Side-chain changes in a minibinder for a DUF6508 protein

The starting design is a 63-residue, three-helix minibinder modelled against a DUF6508 domain-containing protein from Bacillota, of which the sequence shown may be one domain.

Target: MNYSETVQRFIKNVYTFAEQHQELELTRYREILKENGIEGELNDIENLDISNLNVQCVLALIMGVVRAERFCEGAILGSFKSGAILKWLERLKNLDV

Starting binder: MTEKEKEEKIKELKEKAKELLEDFGGDDPEEAEEALKNSSGSIPEAKHIIIKAFLYDLIKLLQ

Predicted starting complex, target first:
Amino acid sequence: MNYSETVQRFIKNVYTFAEQHQELELTRYREILKENGIEGELNDIENLDISNLNVQCVLALIMGVVRAERFCEGAILGSFKSGAILKWLERLKNLDV
Amino acid sequence: MTEKEKEEKIKELKEKAKELLEDFGGDDPEEAEEALKNSSGSIPEAKHIIIKAFLYDLIKLLQ
């Protein structure tokens, strides 16, 4: 699977999860992020303090990166290469809920 | 940051992703995606499935 196919699979799986778990309201990711003190562009995301964010908010960060790809090609790859995605997945793994 | 330092960081990310993936049983990407499509379970169950899928994506993108 080449890079483009992997990015497309990532995007598809984010939307599939969001559709299956509409109770998380991930279409409102900007509002979720704002309620948790995260506003503006997602350019410095690998340095965000995520230690107090819940599952909903971490998934909102991921949705934000997916949405940014429409306006900034490479946003998804950048979040993988910076280590932001891995850090967020580690947080999700460590959450009980 | 030099290109060599960037390469070492990416190598470390890939290694950490593989270690984390082993905690989930190491399903292949197609099994993780199919599980996601069929998931209607609680958030704790569903998030483990999506974490596996995204770890596979990370490993693939950083090859």

The binder's third helix lies along a largely nonpolar target surface that includes Phe10, Phe17, Phe80 and Leu89. Its first helix runs beside the target from Lys81 to Lys93, and its second meets the stretch from Arg9 to Gln20. Every structure and every verdict on binding here comes from computation, not experiment. Each mutant is made from, and compared with, the best design so far, called the incumbent.

The first mutation is Leu62→Phe, near the end of the binder's third helix, where leucine rests on the target's Lys81. It is predicted to impair binding. The ring reaches the target's Leu77 and Phe80 as well as Lys81, so the added contacts bring no benefit and do not explain the setback.

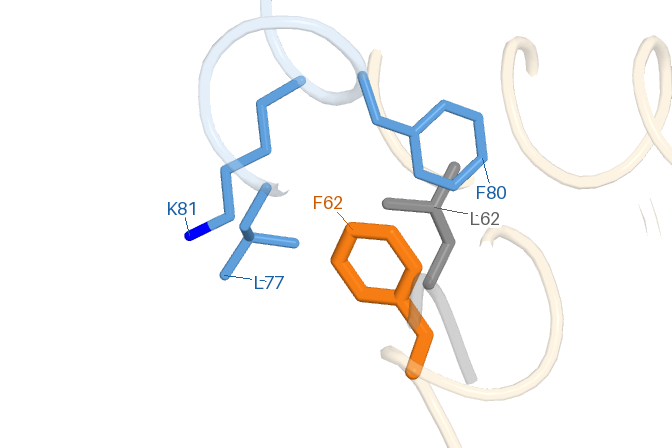
Leu62→Phe beside the target's Leu77, Phe80 and Lys81, with the old side chain gray, the new one orange and target residues blue. Throughout, dashed lines are the polar contacts of just the one model drawn; some don't hold up in repeat predictions, and the text doesn't count them.

Ser39→Ala and Leu55→Asn come together. The serine, in a binder loop, grazes the target's Gln20 and His21, while the third-helix leucine lies against its Leu89. The mutant is expected to be a much weaker binder, and the model cannot place it reliably. A polar amide would be a poor partner for Leu89, although the two mutations cannot be judged separately.

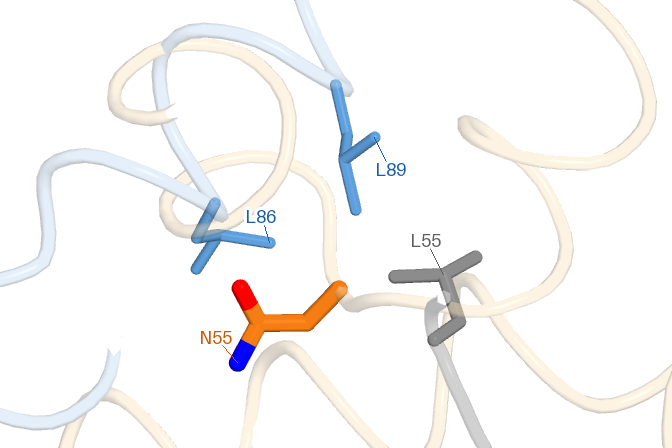
Leu55→Asn near the target's Leu86 and Leu89, with the mutant laid onto the earlier design's pose.

Next are Leu13→Asn and Leu61→Trp. Leu13, in the first helix, touches the target's Lys81 and Gly83; Leu61, in the third, sits among its Tyr3, Thr6, Leu77 and Phe80. This mutant scores below the incumbent. Asn13 hydrogen-bonds to the target backbone at Phe80 and Lys81, and Trp61 meets Asn2, Tyr3 and Leu77. The binder's Phe54 trades the target's Val14 and Ile62 for Ile76 and Ile85, suggesting that one or both mutations shift the central packing.

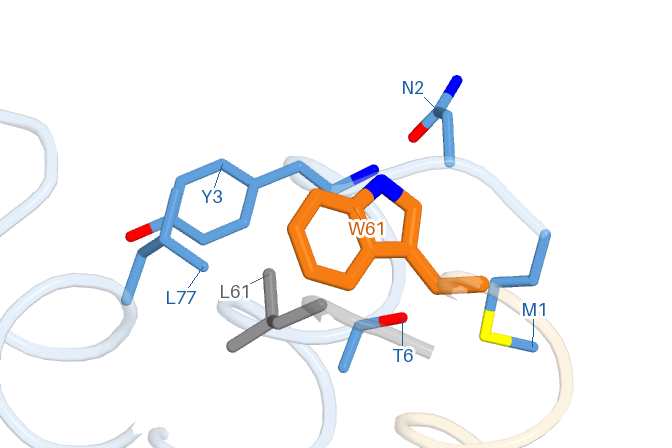
Leu61→Trp with the target's Met1, Asn2, Tyr3, Thr6 and Leu77, the old binder laid onto the new pose.

Glu33→Ala removes second-helix salt bridges to the target's Arg9 and Lys12, and the accompanying Ala46→Gly removes a third-helix methyl group that touches its Phe17 and His21. Predicted binding is essentially unchanged, and the incumbent stays. Both new residues make only glancing contact. New salt bridges, from the binder's Glu30 to the target's Arg9 and from the binder's Lys16 to the target's Glu90, may compensate.

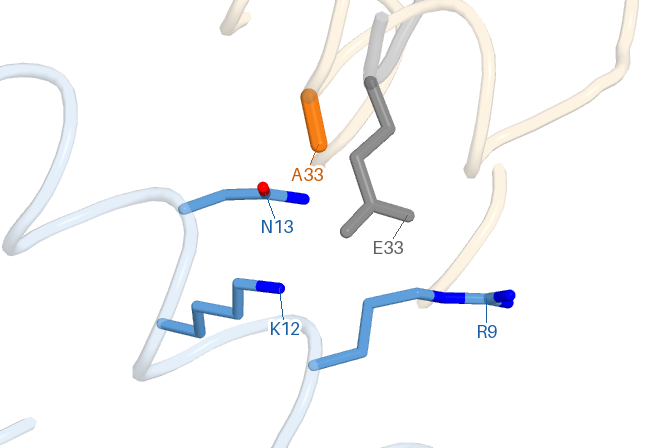
Glu33→Ala near the target's Arg9, Lys12 and Asn13.

Phe54→Lys alters the middle of the third helix, where the ring nestles among the target's Phe10, Val14, Ile62 and Leu89. The change is computed to be strongly unfavorable, and no dependable bound arrangement emerges. The likely cause is the cost of taking a charged amine out of water and surrounding it with hydrocarbon.

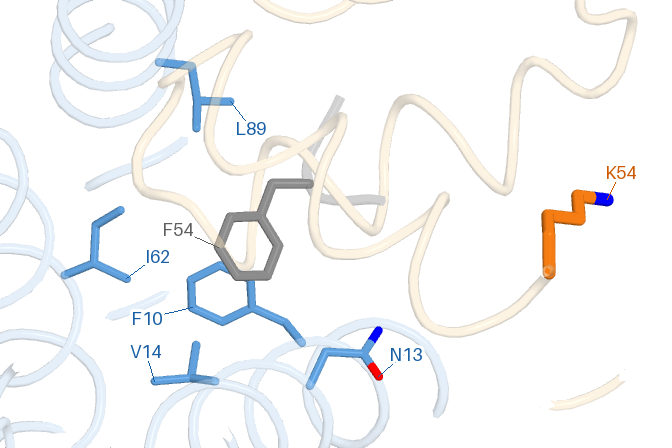
Phe54→Lys among the target's Phe10, Asn13, Val14, Ile62 and Leu89, with the mutant laid onto the earlier design's pose.

One helical turn along, Leu58→Gln replaces a side chain that leans on the target's Phe80 and Leu86. The mutant scores about level with the incumbent and is not kept. Gln58 touches the target's Phe10 and hydrogen-bonds to its Asn13, but the binder now sits differently. The tie therefore does not show that glutamine suits the original site.

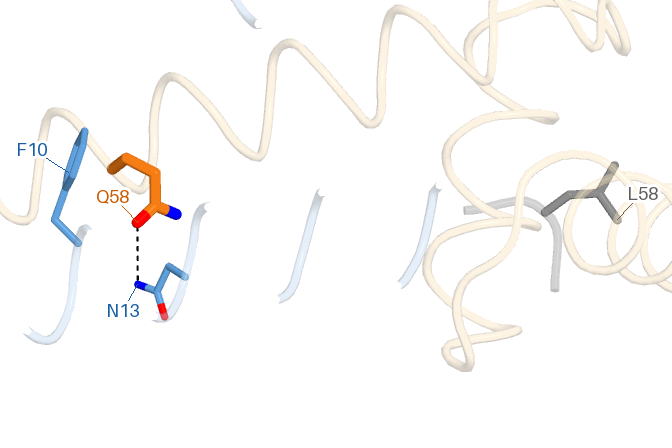
Leu58→Gln with the target's Phe10 and Asn13, the old binder laid onto the new pose.

Ile43→Gln and Pro44→Phe change the start of the third helix, where isoleucine contacts the target's His21 and Leu24, and proline its Val97. The pair is predicted to diminish binding sharply. Gln43 keeps Leu24 and hydrogen-bonds to the target's Glu23, while Phe44 finds no lasting partner. Lost nonpolar packing is a plausible cause, and either mutation could contribute.

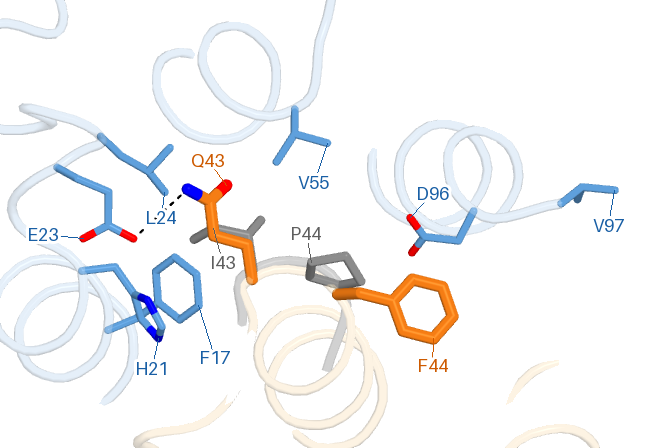
Ile43→Gln and Pro44→Phe near the target's Phe17, His21, Glu23, Leu24 and Val97.

Tyr56→Arg and Lys60→Gln lie farther along that helix. The tyrosine has no consistent contact with the target, and the lysine only brushes its Thr6. Together they are predicted to improve binding, and this mutant becomes the incumbent. Arg56 also lacks a steady partner, but Gln60 settles against the target's Thr6 and hydrogen-bonds to its Arg9 and the backbone of Met1. A neutral amide may suit the neighborhood of Arg9 better than a positive lysine, though its effect is not isolated.

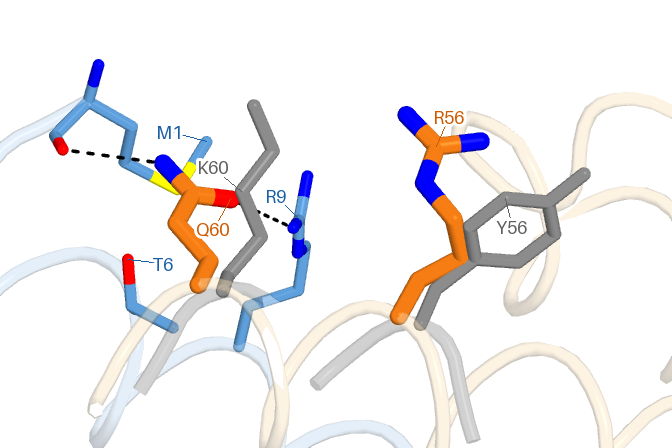
Tyr56→Arg and Lys60→Gln with the target's Met1, Thr6 and Arg9.

Phe54→Met returns to the binder position enclosed by the target's Phe10, Val14, Ile62 and Leu89. This mutant is expected to be a stronger binder and is carried forward. Methionine keeps all of those partners except Val14. Unlike lysine it is uncharged and nonpolar, and its flexible chain may fit the pocket more comfortably than a rigid ring.

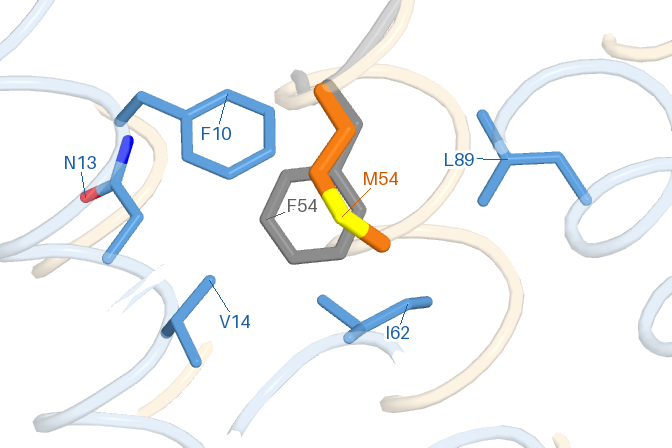
Phe54→Met among the target's Phe10, Asn13, Val14, Ile62 and Leu89.

Leu61→Tyr replaces a third-helix leucine that now contacts the target's Tyr3, Thr6 and Val7. The mutant scores far below the incumbent. Tyrosine keeps Tyr3 but exchanges the other two for Leu77, Phe80 and Lys81, and the binder's Leu13 and Ala17 lose touch with that same Phe80. As may also be true of tryptophan here, the ring seems too bulky to leave the surrounding packing intact.

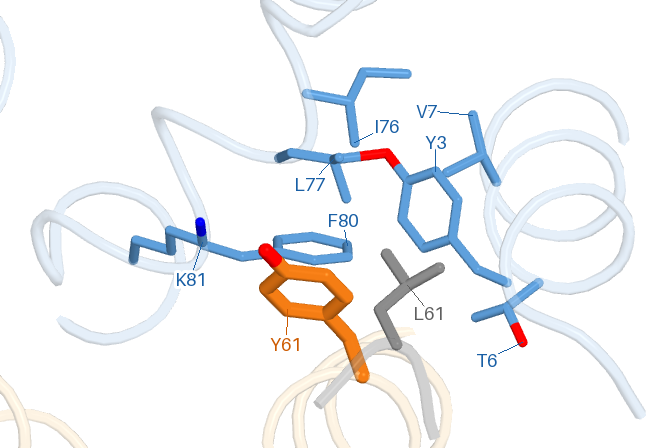
Leu61→Tyr with the target's Tyr3, Thr6, Val7, Leu77, Phe80 and Lys81.

Leu36→Gln is paired with Ser40→Tyr. The second-helix leucine covers the target's Asn13, Thr16 and Phe17, while the loop serine lightly touches its Gln20 and His21. The combination is computed to be highly unfavorable. Of leucine's partners Gln36 retains only Asn13, Tyr40 rests on Gln20, and the binder's Glu33 loses its salt bridge to the target's Lys12. The second helix appears to loosen its hold, although either mutation could be responsible.

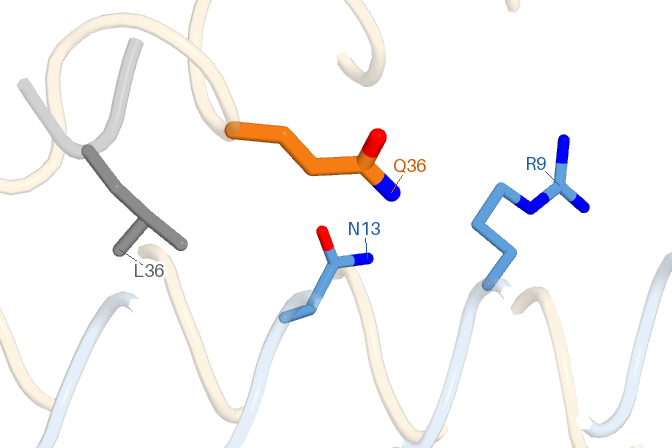
Leu36→Gln with the target's Arg9 and Asn13, the old binder laid onto the new pose.

Ala17→Tyr enlarges a first-helix residue lying against the target's Phe80, and Glu33→Lys reverses a charge that touches its Thr16 and pairs with its Lys12. A much weaker binder is expected. Tyr17 contacts the target's Phe80 and Leu86 and hydrogen-bonds to their backbone, while Lys33 has no stable contact. Since alanine at position 33 was tolerated in an earlier pair, repulsion from Lys12 or crowding by tyrosine seems likelier than the missing salt bridge alone.

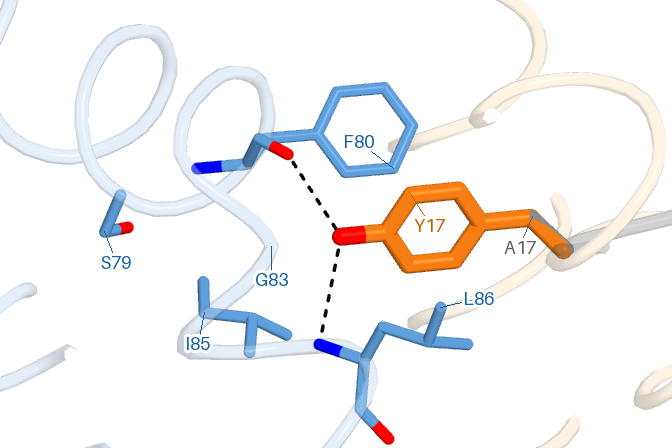
Ala17→Tyr with the target's Ser79, Phe80, Gly83, Ile85 and Leu86.

Asp23→Glu lengthens a first-helix side chain that forms a salt bridge with the target's Lys93, and Pro44→Ala replaces a proline now only skimming its Val97. The pair is predicted to boost binding and becomes the incumbent. The binder's Glu23 keeps the bridge and also lies along the lysine. Ala44 remains peripheral, but neighboring Ile43 gains contact with the target's Val97. Either the longer acid or a reseated helix end could account for the gain.

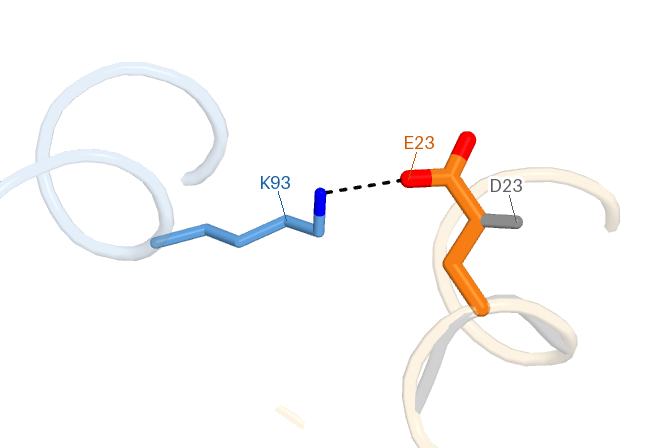
Asp23→Glu beside the target's Lys93.

Ser39→Thr changes a loop residue at the fringe of the target's His21, while Leu62→Tyr changes one now touching its Leu77, Phe80 and Lys81. This mutant scores below the incumbent. Both new residues keep the same partners, so the contacts offer no explanation. Still, the earlier result with phenylalanine suggests that position 62 prefers leucine to a ring.

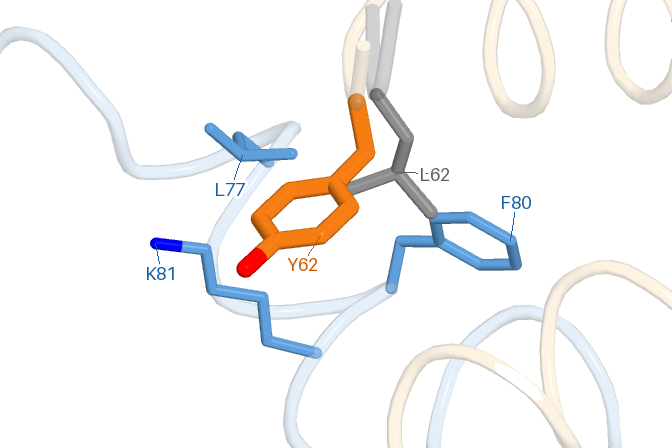
Leu62→Tyr beside the target's Leu77, Phe80 and Lys81.

The binder's Glu23→Ile removes the acid paired with the target's Lys93, and Leu36→Gln again replaces the leucine over its Asn13, Thr16 and Phe17. These mutations are predicted to impair binding severely. Ile23 touches the lysine but cannot form a salt bridge, Gln36 has no persistent contact, and the binder's Glu33 leaves the target's Lys12 and Thr16. Both Gln36 mutants thus lose second-helix contacts, which implicates glutamine, although each carries another mutation.

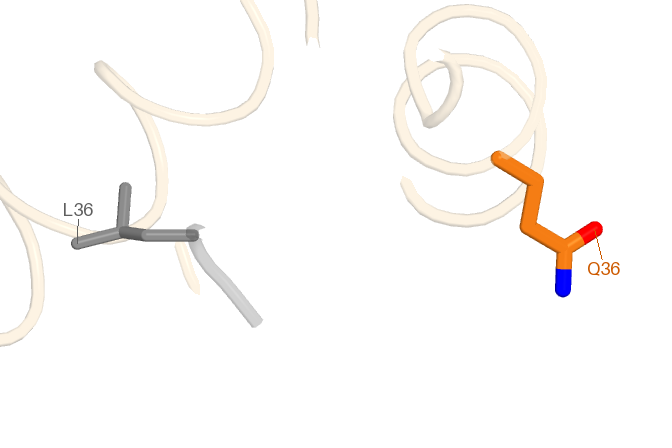
Leu36→Gln with the old binder laid onto the new pose and no target residue near enough to be drawn.

Asp57→Ala shortens a third-helix residue that touches the target's Thr6 and Phe10, forms a salt bridge with Arg9 and hydrogen-bonds to the Phe10 backbone. On its own it is predicted to diminish binding greatly. Alanine keeps only the packing on Phe10, and the binder's Glu33 switches from the target's Lys12 to Arg9. The aspartate's carboxylate probably anchors this edge of the interface.

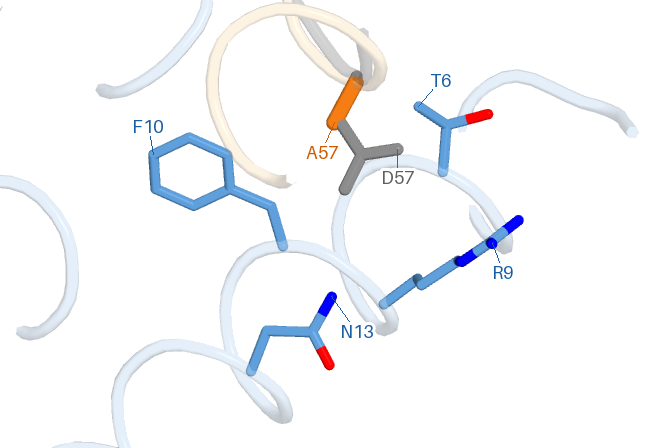
Asp57→Ala with the target's Thr6, Arg9, Phe10 and Asn13.

Ile43→Asn revisits the start of the third helix, where isoleucine now contacts the target's His21, Glu23, Leu24 and Val97. The change is computed to be unfavorable. Asparagine hydrogen-bonds to His21 and keeps Val97 but loses the other two. As in the Gln43 mutant, a new hydrogen bond apparently fails to make up for lost nonpolar packing.

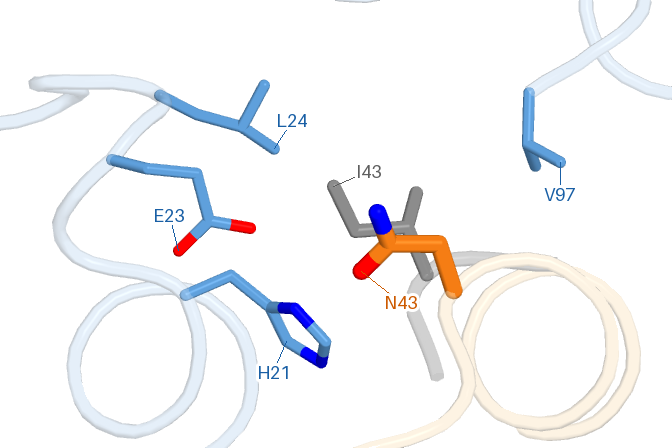
Ile43→Asn with the target's His21, Glu23, Leu24 and Val97.

Ile43→Leu replaces that same isoleucine, and Arg56→Glu reverses a binder charge lying near the target's positive Arg9. Predicted binding hardly moves, so the incumbent stands. Leu43 packs against the target's Phe17, His21, Leu24 and Val97, and Glu56 finds no regular partner. Unless the two effects cancel, position 43 accepts either branched hydrocarbon and the charge at position 56 matters little.

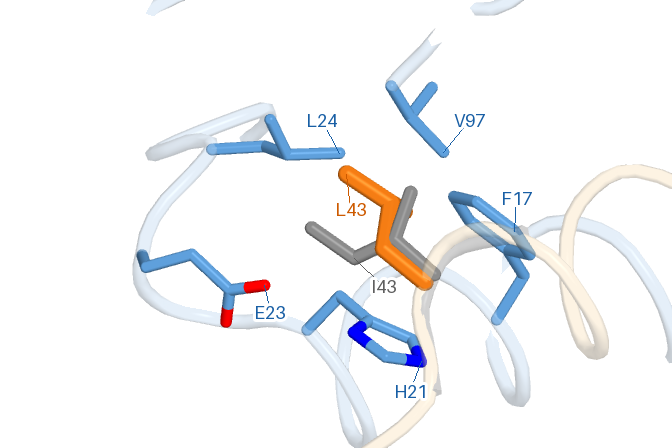
Ile43→Leu with the target's Phe17, His21, Glu23, Leu24 and Val97.

The best design overall carries Asp23→Glu, Pro44→Ala, Phe54→Met, Tyr56→Arg and Lys60→Gln. It is expected to be a much stronger binder than the starting design, and its interface is modelled with confidence.

Final binder: MTEKEKEEKIKELKEKAKELLEEFGGDDPEEAEEALKNSSGSIAEAKHIIIKAMLRDLIQLLQ

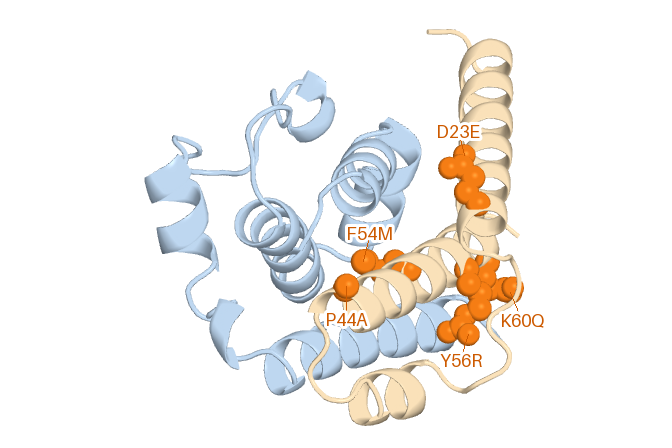
The final complex, with the target pale blue, the binder pale orange and side chains that differ from the start shown as orange spheres.

For this target, the predictions favor a nonpolar center built from moderately sized side chains. Binder position 54 does best with methionine against the target's Phe10, Ile62 and Leu89, and lysine there is strongly disfavored. Leucine is preferred to the aromatic residues tried at 61 and 62, and position 43 suits isoleucine or leucine beside the target's His21 and Leu24. Leucines at 36, over the target's Phe17, and at 55, against its Leu89, also look worth keeping, though that evidence comes from paired mutations.

Around this center, the predictions favor polar groups matched to the target's basic residues. The clearest is the binder's Asp57, facing the target's Arg9. Paired mutations also support glutamine at 60, near the same arginine, and glutamate at 23, against the target's Lys93, while the acid at 33 seems dispensable but risky to reverse. The changes to avoid are charge in the central pocket, amides in place of nonpolar residues at 36, 43 and 55, and large rings added simply to touch more of the target.